Target, the C-terminal zinc-finger domain of a Vibrionaceae DNA topoisomerase I: MFIGCESYPECHYIAHMDEEQPQKQIACPACSKGNLVERKSRYGKVFHACDSYPKCDFALNTEPVEGECQECGFKLLTKKKSGLVCADRKCQAVQK

Starting binder, a 118-residue nanobody: QVQLVESGGGLVQPGGSLRLSCVASGFTVSYSDINWFRQAPGKEREFVAGVYGRRGRIYYADSVKGRFTVSRDDAKNTVYLQMNSLKPEDTGVYYCKREGVIPEWNLWGQGTQVTVSS

The predicted pose of the binder on its target:
Amino acid sequence: MFIGCESYPECHYIAHMDEEQPQKQIACPACSKGNLVERKSRYGKVFHACDSYPKCDFALNTEPVEGECQECGFKLLTKKKSGLVCADRKCQAVQK
Amino acid sequence: QVQLVESGGGLVQPGGSLRLSCVASGFTVSYSDINWFRQAPGKEREFVAGVYGRRGRIYYADSVKGRFTVSRDDAKNTVYLQMNSLKPEDTGVYYCKREGVIPEWNLWGQGTQVTVSS
């Protein structure tokens, strides 16, 4: 099941099967009322943001992971090249 | 719509004090990372102090540590910068900024002028 977009000056084809991604509900650690959703910047960069934006502007550039930081107790972790890390920008402690 | 509005700037003698306010509208300031920056004529904008996130972590530039105090009043959705022992080199336009994870989420106030002169 695939359809090419050869006929159009710009392709807005979105029926590709890979757009079905798992929906994981991760609570926003800032407001606790919203959930993190995947978004794209106008430059195409993928980031994750609270769905209560603009009222809550919590966001991060890296994959969110449920968990609590061992150092500071912040209720979100994130994957970085260095490993699993506290998602609080001012902590960033590596988790074990 | 979201905005930040600074106030409290003015002319003060060396050794004097001023308190700046940064009032936020359209978003909850305690969920955000808020910085104070300043810009002197002919110089680049420089970090002064900040208060970050729900935990309210506070950071200062070395040049102001011990003289300036940042605070936040969540009920008024406002960040303050108390500036004591002011020096002529503290002169400049003071801005508050909400730090965005992407550039289009950066939010700047209009600035408030602080002049320290005899």
């Amino acid at each position: 099941m695939f359809i090419g977009c050869e006929s159009y000056p710009e392709c807005h084809y979105i029926a590709h099967m890979d757009e079905e991604q798992p929906q994981k509900q991760i609570a926003c650690p800032a407001c606790s009322k919203g959930n993190l959703v995947e978004r794209k910047s106008r430059y195409g960069k993928v980031f994750h943001a609270c769905d209560s934006y603009p009222k809550c502007d919590f966001a991060l550039n890296t994959e969110p992971v449920e968990g609590e930081c061992q150092e500071c107790g912040f209720k979100l972790l994130t994957k970085k090249k260095s490993g699993l890390v506290c998602a609080d920008r001012k902590c960033q402690a590596v988790q074990k | 719509q979201v905005q930040l509005v600074e106030s409290g700037g003015g002319l003060v003698q060396p050794g004097g004090s001023l308190r700046l306010s940064c009032v936020a509208s359209g978003f909850t300031v305690s969920y955000s990372d808020i910085n104070w920056f300043r810009q002197a004529p002919g110089k680049e904008r420089e970090f002064v102090a900040g208060v970050y996130g729900r935990r309210g972590r506070i950071y200062y530039a070395d040049s102001v540590k011990g003289r300036f105090t940042v605070s936040r009043d969540d009920a008024k959705n406002t960040v303050y910068l108390q500036m004591n022992s002011l020096k002529p080199e503290d002169t400049g336009v003071y801005y508050c900024k909400r730090e965005g994870v992407i550039p289009e989420w950066n939010l700047w106030g209009q600035g408030t002028q602080v002049t320290v002169s005899s």

The site comprised strand residues of the target, including Arg39, Ser41, Phe47 and Ala49, and loops around Cys31, Asp57, Cys72 and Arg89. The nanobody met it mainly through its three complementarity-determining regions (CDRs). All structures and binding effects were computational predictions, with no experimental measurement. Residues were numbered sequentially along each chain, without an antibody numbering scheme. Mutations were always in the binder, and each candidate was made from and compared with the best design so far, termed the reference.

According to the model, Ser32Phe + Arg98Gly + Val101Leu probably lowered affinity greatly. In the starting design, Ser32 (CDR1) hydrogen-bonded to target Asp57, Arg98 (CDR3) formed a salt bridge with the same carboxylate, and Val101 (CDR3) lay against target Ala59 and Leu60. The candidate could not be placed reliably. Depriving Asp57 of these polar partners was a plausible cause, although no mutation was isolated.

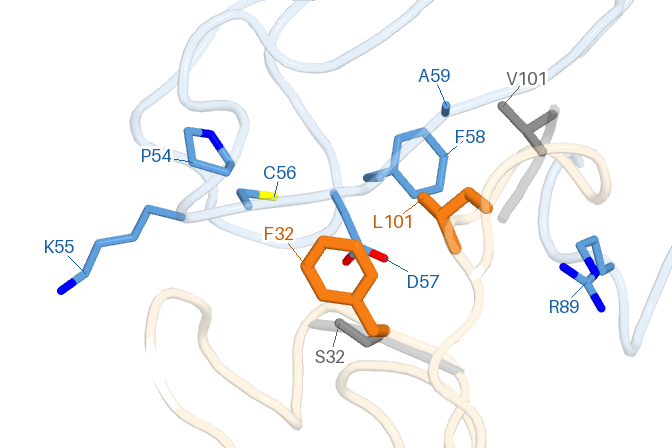
Val101Leu and Ser32Phe, overlaid on the reference pose near target Asp57 and Ala59, with old side chains gray, new ones orange and target residues blue. In every panel, a dashed line is a polar contact in that particular model; the text follows the consensus of the predictions, so the two can differ.

The predicted effect of Tyr31Met on binding was strongly unfavorable. Tyr31 (CDR1) had rested on target Ala30, Cys31 and Cys56, whereas the methionine candidate had no dependable binding mode. A flexible chain, although hydrophobic, apparently could not replace a broad, rigid ring on this patch.

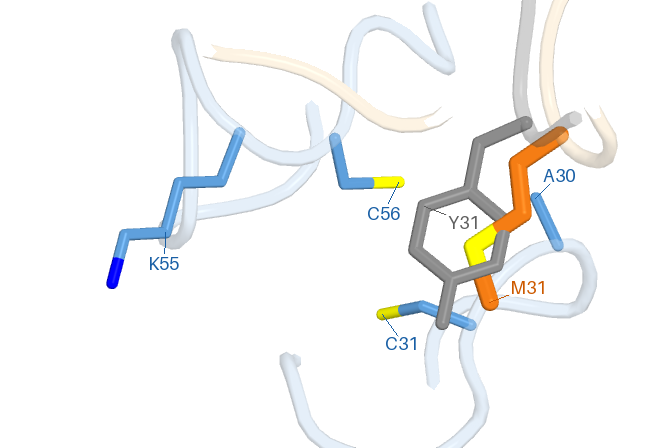
Tyr31Met beside target Ala30, Cys31 and Cys56.

For Thr28Ile + Val101Tyr + Ile102Pro, tighter binding was computed, and this candidate became the reference. Ile28 (CDR1) kept the backbone-to-backbone hydrogen bond to target Lys55. Tyr101 reached target Phe47 and Asn61 in place of Ala59 and Leu60, while Pro102 (CDR3), like isoleucine, touched target Ser41 and Phe47. Binder Trp105 gained contact with target Arg39, and binder Arg55 lost its hydrogen bond to the target Gly73 backbone. Aromatic packing and a stiffer CDR3 may have helped, but the contributions could not be separated.

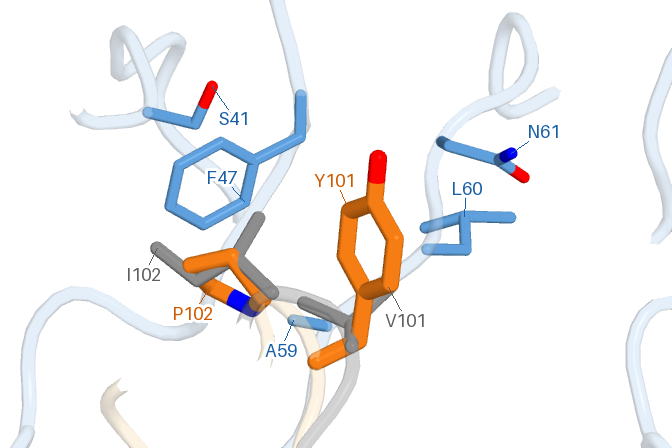
Val101Tyr and Ile102Pro with target Ser41, Phe47, Ala59, Leu60 and Asn61.

Applied to the new reference, Pro102Tyr was predicted to disfavor binding strongly. The compact proline had fitted against target Ser41 and Phe47; with tyrosine, the placement of the nanobody became uncertain. The ring may have been too large for this space.

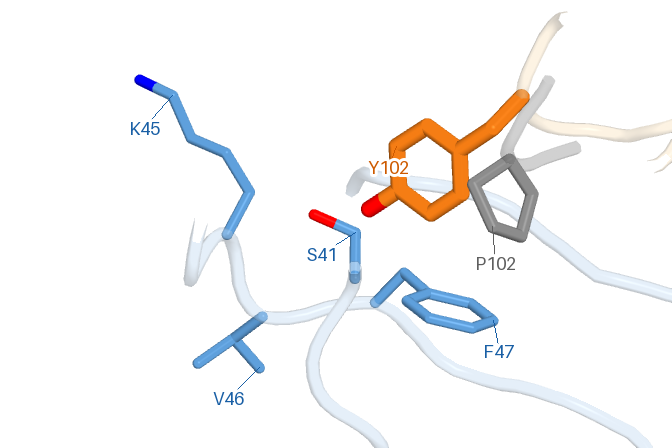
Pro102Tyr, overlaid on the reference pose near target Ser41 and Phe47.

In the model, Tyr101Ser probably left affinity about the same, and tyrosine was retained. Serine gave up the ring contact with target Phe47 but touched Ala59, hydrogen-bonded to the Ala59 backbone and to Arg89, and used its own backbone to bond with Asn61. Binder Arg54 also gained a hydrogen bond to the target Ala30 backbone. Polar contacts seemed to compensate for lost packing.

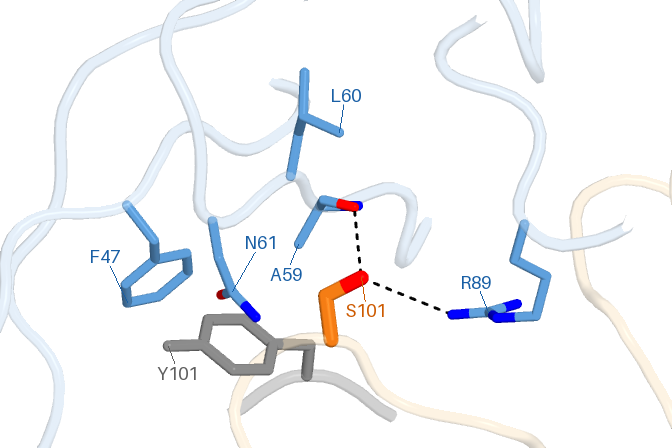
Tyr101Ser among target Phe47, Ala59, Asn61 and Arg89.

Trp105Phe had a strongly unfavorable predicted effect on binding. The CDR3 tryptophan had spanned target Arg39, Phe47, Ala49, Tyr53, Asp57 and Ala59. Phenylalanine reached only Phe47, Tyr53 and Ala59, and binder Glu104 lost contact with target Arg42. Aromatic character alone was evidently insufficient, probably because this broad surface required the larger indole.

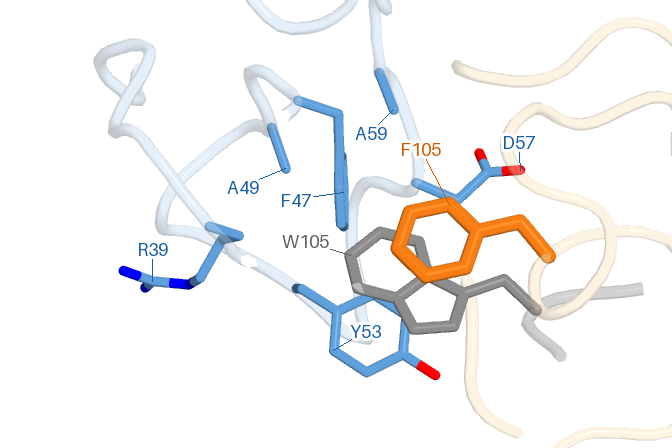
Trp105Phe with target Arg39, Phe47, Ala49, Tyr53, Asp57 and Ala59.

Computed for Arg98Leu was much weaker binding. Arginine had both lain against target Asp57 and paired with its charge, and the leucine candidate yielded no trustworthy complex. A hydrophobic side chain presumably left the carboxylate poorly compensated.

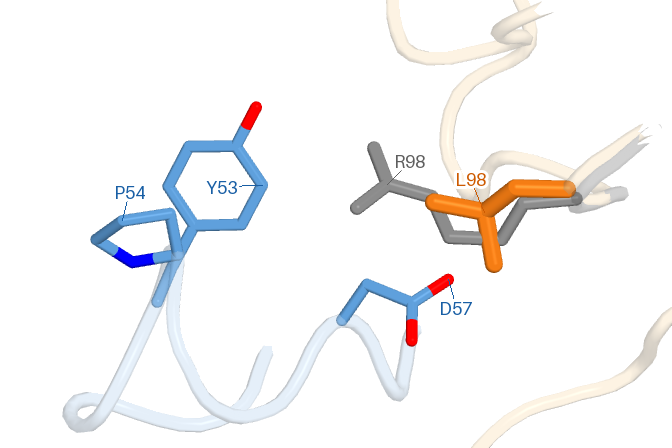
Arg98Leu, overlaid on the reference pose near target Tyr53, Pro54 and Asp57.

Introduced into the reference, Asp33Gln was predicted to disfavor binding. Asp33 (CDR1) had formed a salt bridge with target Arg89, while the neutral glutamine only grazed Arg89 and Lys90. The charge pair was apparently lost with nothing to replace it.

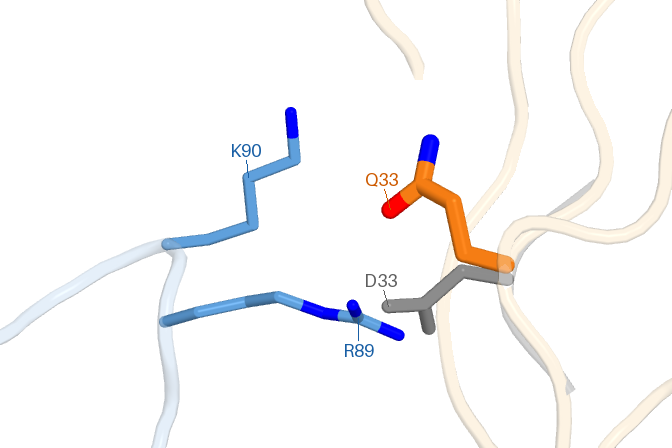
Asp33Gln beside target Arg89 and Lys90.

By the model's estimate, Gly26Met + Tyr31Ser + Trp105Tyr probably reduced affinity sharply, and no reliable pose emerged. Gly26 (CDR1) had only skirted target Pro54 and Lys55, but Tyr31 had covered the target's Cys31 and Cys56 patch, and Trp105 the surface around its Phe47. Shrinking both aromatics was a likely cause, consistent with the earlier single mutations, though the effect of Met26 remained unknown.

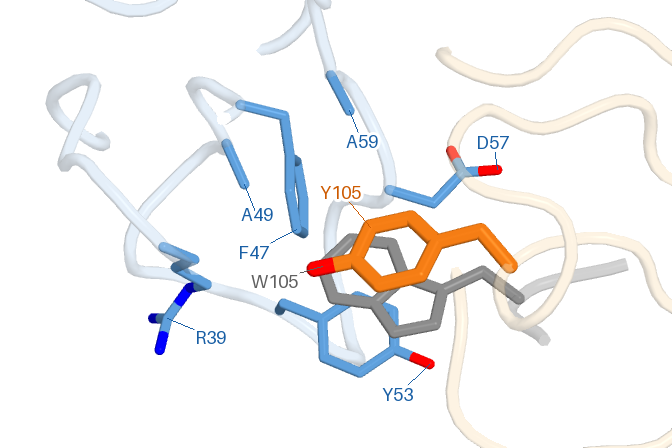
Trp105Tyr near target Arg39, Phe47, Tyr53 and Asp57.

For Ile28Thr + Asp33Trp + Tyr59Leu, the predicted effect on binding was strongly unfavorable. Thr28 preserved the backbone bond to target Lys55. Trp33 lay against target Arg89 and Lys90 but forfeited the salt bridge, and Leu59 (CDR2) scarcely reached Lys90, which tyrosine had contacted. Binder Arg54 and Arg55 gained hydrogen bonds to the backbones of target Ala30 and Gly73, respectively, without rescuing the candidate. The loss could not be assigned to one mutation.

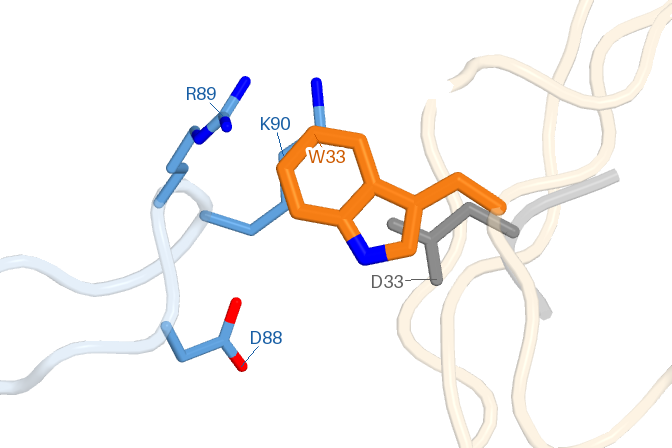
Asp33Trp with target Asp88, Arg89 and Lys90.

The calculation for Asp33Tyr gave tighter binding, and the mutation was carried into the reference. In place of the salt bridge, tyrosine lay along target Arg89 and Lys90 and hydrogen-bonded to target Asp88 and the Arg89 backbone. Binder Glu99 (CDR3) gained a salt bridge with Lys90 and a bond from its backbone to Arg89, while binder Tyr59 lost contact with Lys90. A ring can cover the aliphatic portions of basic side chains, and tyrosine probably suited this loop because it added hydrogen bonds that glutamine and tryptophan had not made.

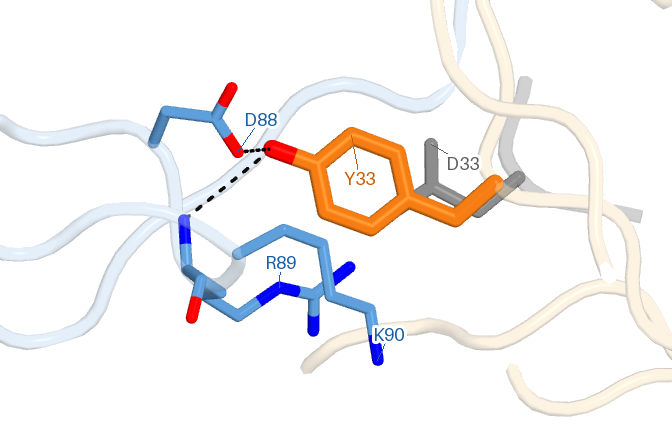
Asp33Tyr with target Asp88, Arg89 and Lys90.

Applied to this reference, Tyr31Gln + Arg54Trp + Pro102Val was predicted to disfavor binding strongly. Gln31 touched target Ala30 and Cys31 but not Cys56. Trp54 (CDR2) exchanged a hydrogen bond to target Ser32 for contact with target Phe74, and Val102 found no stable partner. Binder Ile28, Ser32 and Tyr33 lost their hydrogen bonds to target Lys55, Asp57 and Arg89, respectively. New contacts, including those of binder Val2 and Arg98 with target Pro54, suggested a shifted interface in which CDR1 was less well seated.

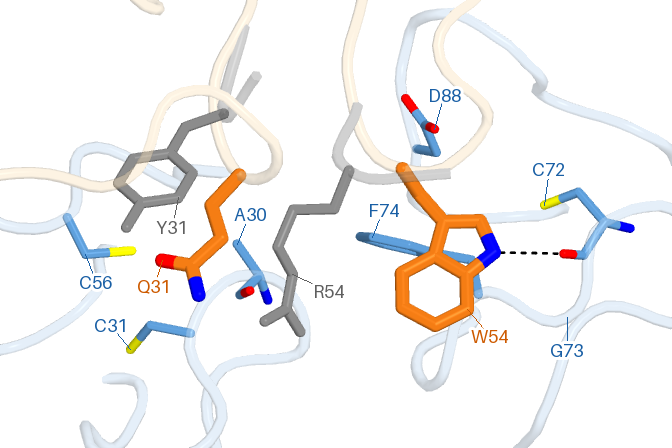
Tyr31Gln and Arg54Trp near target Ala30, Cys31, Cys56 and Phe74.

According to the model, Tyr31Met, now tested alongside Tyr33, probably lowered affinity greatly. Replacing the ring that covered target Ala30, Cys31 and Cys56 again left the pose unresolved. The mutations acquired elsewhere had apparently not made it dispensable.

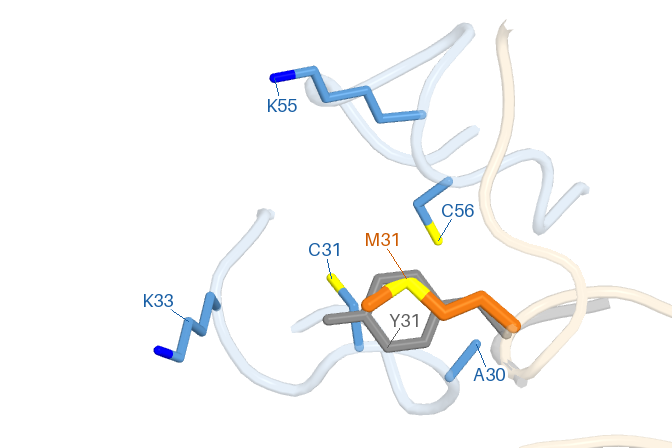
Tyr31Met near target Ala30, Cys31, Lys55 and Cys56.

The expected effect of Glu99Phe on binding was strongly unfavorable. Glutamate had paired with target Lys90 and bonded through its backbone to target Arg89; the phenylalanine candidate could not be positioned with confidence. Removing an acid from beside this basic pair was a probable cause.

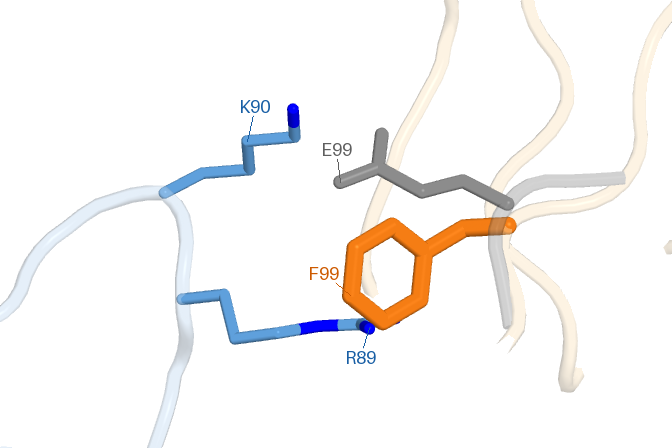
Glu99Phe, overlaid on the reference pose near target Arg89 and Lys90.

For Phe27Trp, much weaker binding was computed. Both rings at this CDR1 position rested against target Lys55, so the contacts did not explain the result.

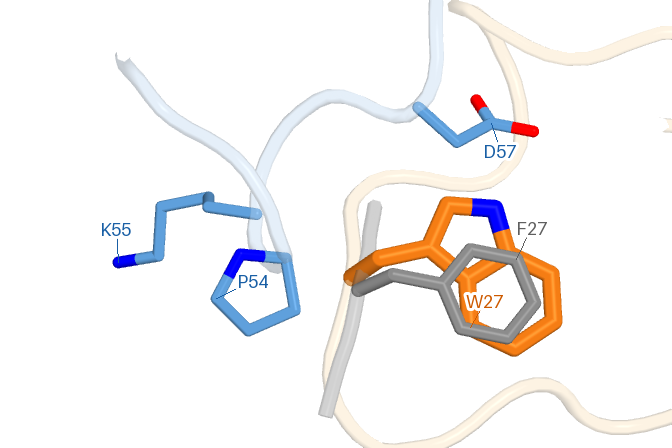
Phe27Trp beside target Pro54, Lys55 and Asp57.

Placed in the reference, Glu99Leu was predicted to disfavor binding strongly. Leucine could not reproduce the salt bridge to target Lys90, and no credible pose was obtained. Since aliphatic and aromatic replacements fared alike, lost charge was a likelier explanation than ring bulk.

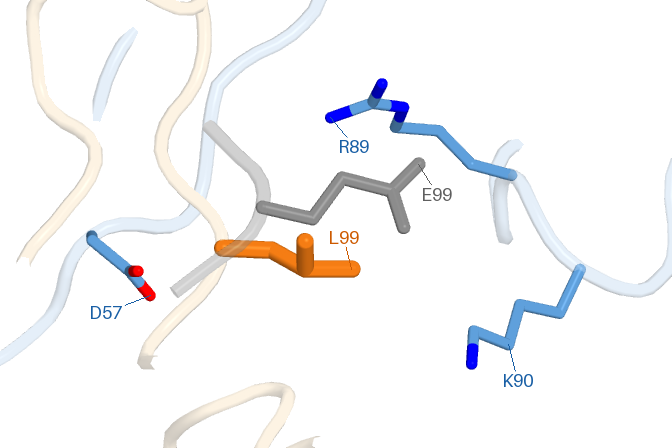
Glu99Leu near target Asp57, Arg89 and Lys90.

In the model, Gly100Ala probably raised affinity, and this candidate became the reference. The CDR3 glycine had made marginal contact with target Arg89, and alanine lightly brushed both Arg89 and target Asp57. Neighboring binder Glu99 gained packing against Arg89. With so little direct contact, the benefit may have come from the methyl group restraining the loop.

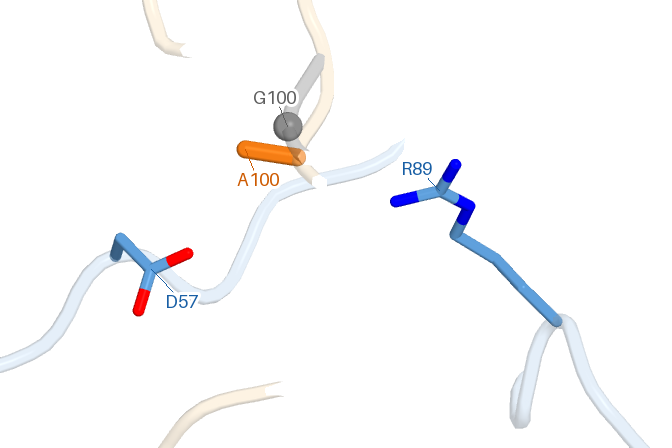
Gly100Ala with target Asp57 and Arg89.

Arg54Ile had essentially no predicted effect on binding, and arginine was retained. The hydrogen bond to target Ser32 disappeared, and isoleucine only skimmed target Ala30. That bond therefore seemed to contribute little.

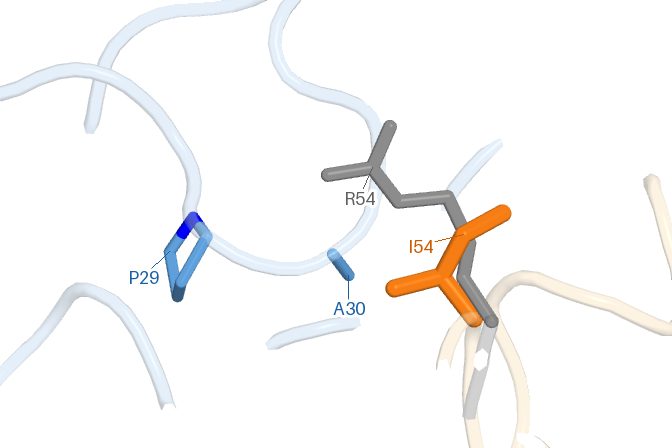
Arg54Ile near target Pro29 and Ala30, with the earlier binder overlaid on the new pose.

Computed for Arg98Thr was much weaker binding. Threonine lacked the reach and charge to pair with target Asp57 as arginine had, and the binding mode became indeterminate. Together with the leucine result, this suggested that polarity could not substitute for the salt bridge.

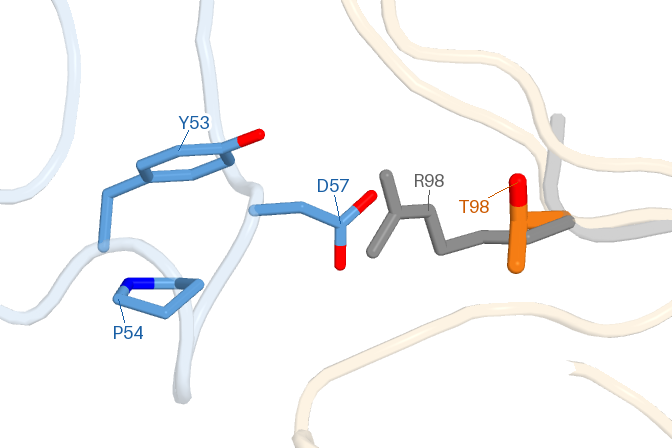
Arg98Thr, overlaid on the reference pose near target Tyr53, Pro54 and Asp57.

The best design overall carried Thr28Ile + Asp33Tyr + Gly100Ala + Val101Tyr + Ile102Pro. It was predicted to bind far better than the starting nanobody, through a confidently modelled interface.

Final binder: QVQLVESGGGLVQPGGSLRLSCVASGFIVSYSYINWFRQAPGKEREFVAGVYGRRGRIYYADSVKGRFTVSRDDAKNTVYLQMNSLKPEDTGVYYCKREAYPPEWNLWGQGTQVTVSS

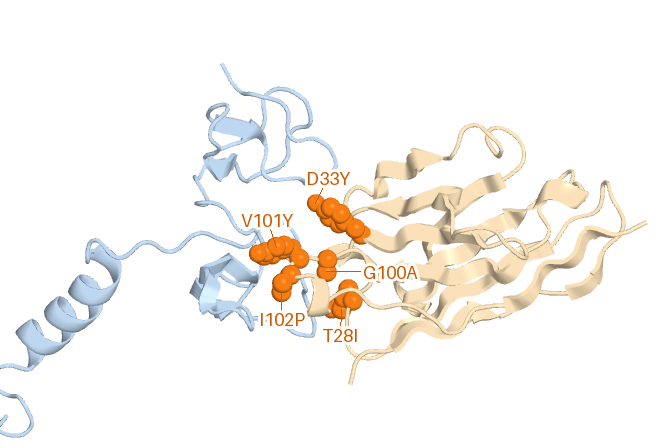
The final complex, with the target pale blue, the binder pale orange and side chains that differ from the start as orange spheres.

Overall, the predictions favored aromatic cover and matched charges from CDR1 and CDR3. The interface appeared to rest on binder Tyr31 over target Ala30, Cys31 and Cys56, binder Trp105 across target Arg39, Phe47 and Tyr53, binder Arg98 paired with target Asp57, and binder Glu99 paired with target Arg89 and Lys90. That basic loop also favored tyrosine at binder position 33, which both packed and hydrogen-bonded. Alanine was preferred to glycine at position 100, and proline to tyrosine at 102, whereas position 101 accepted tyrosine or serine and position 54 arginine or isoleucine. The predictions argued against replacing Tyr31 with a nonaromatic residue, shrinking Trp105, enlarging Phe27, removing the charge at 98 or 99, or trading the acid at 33 for a side chain that made no compensating contacts.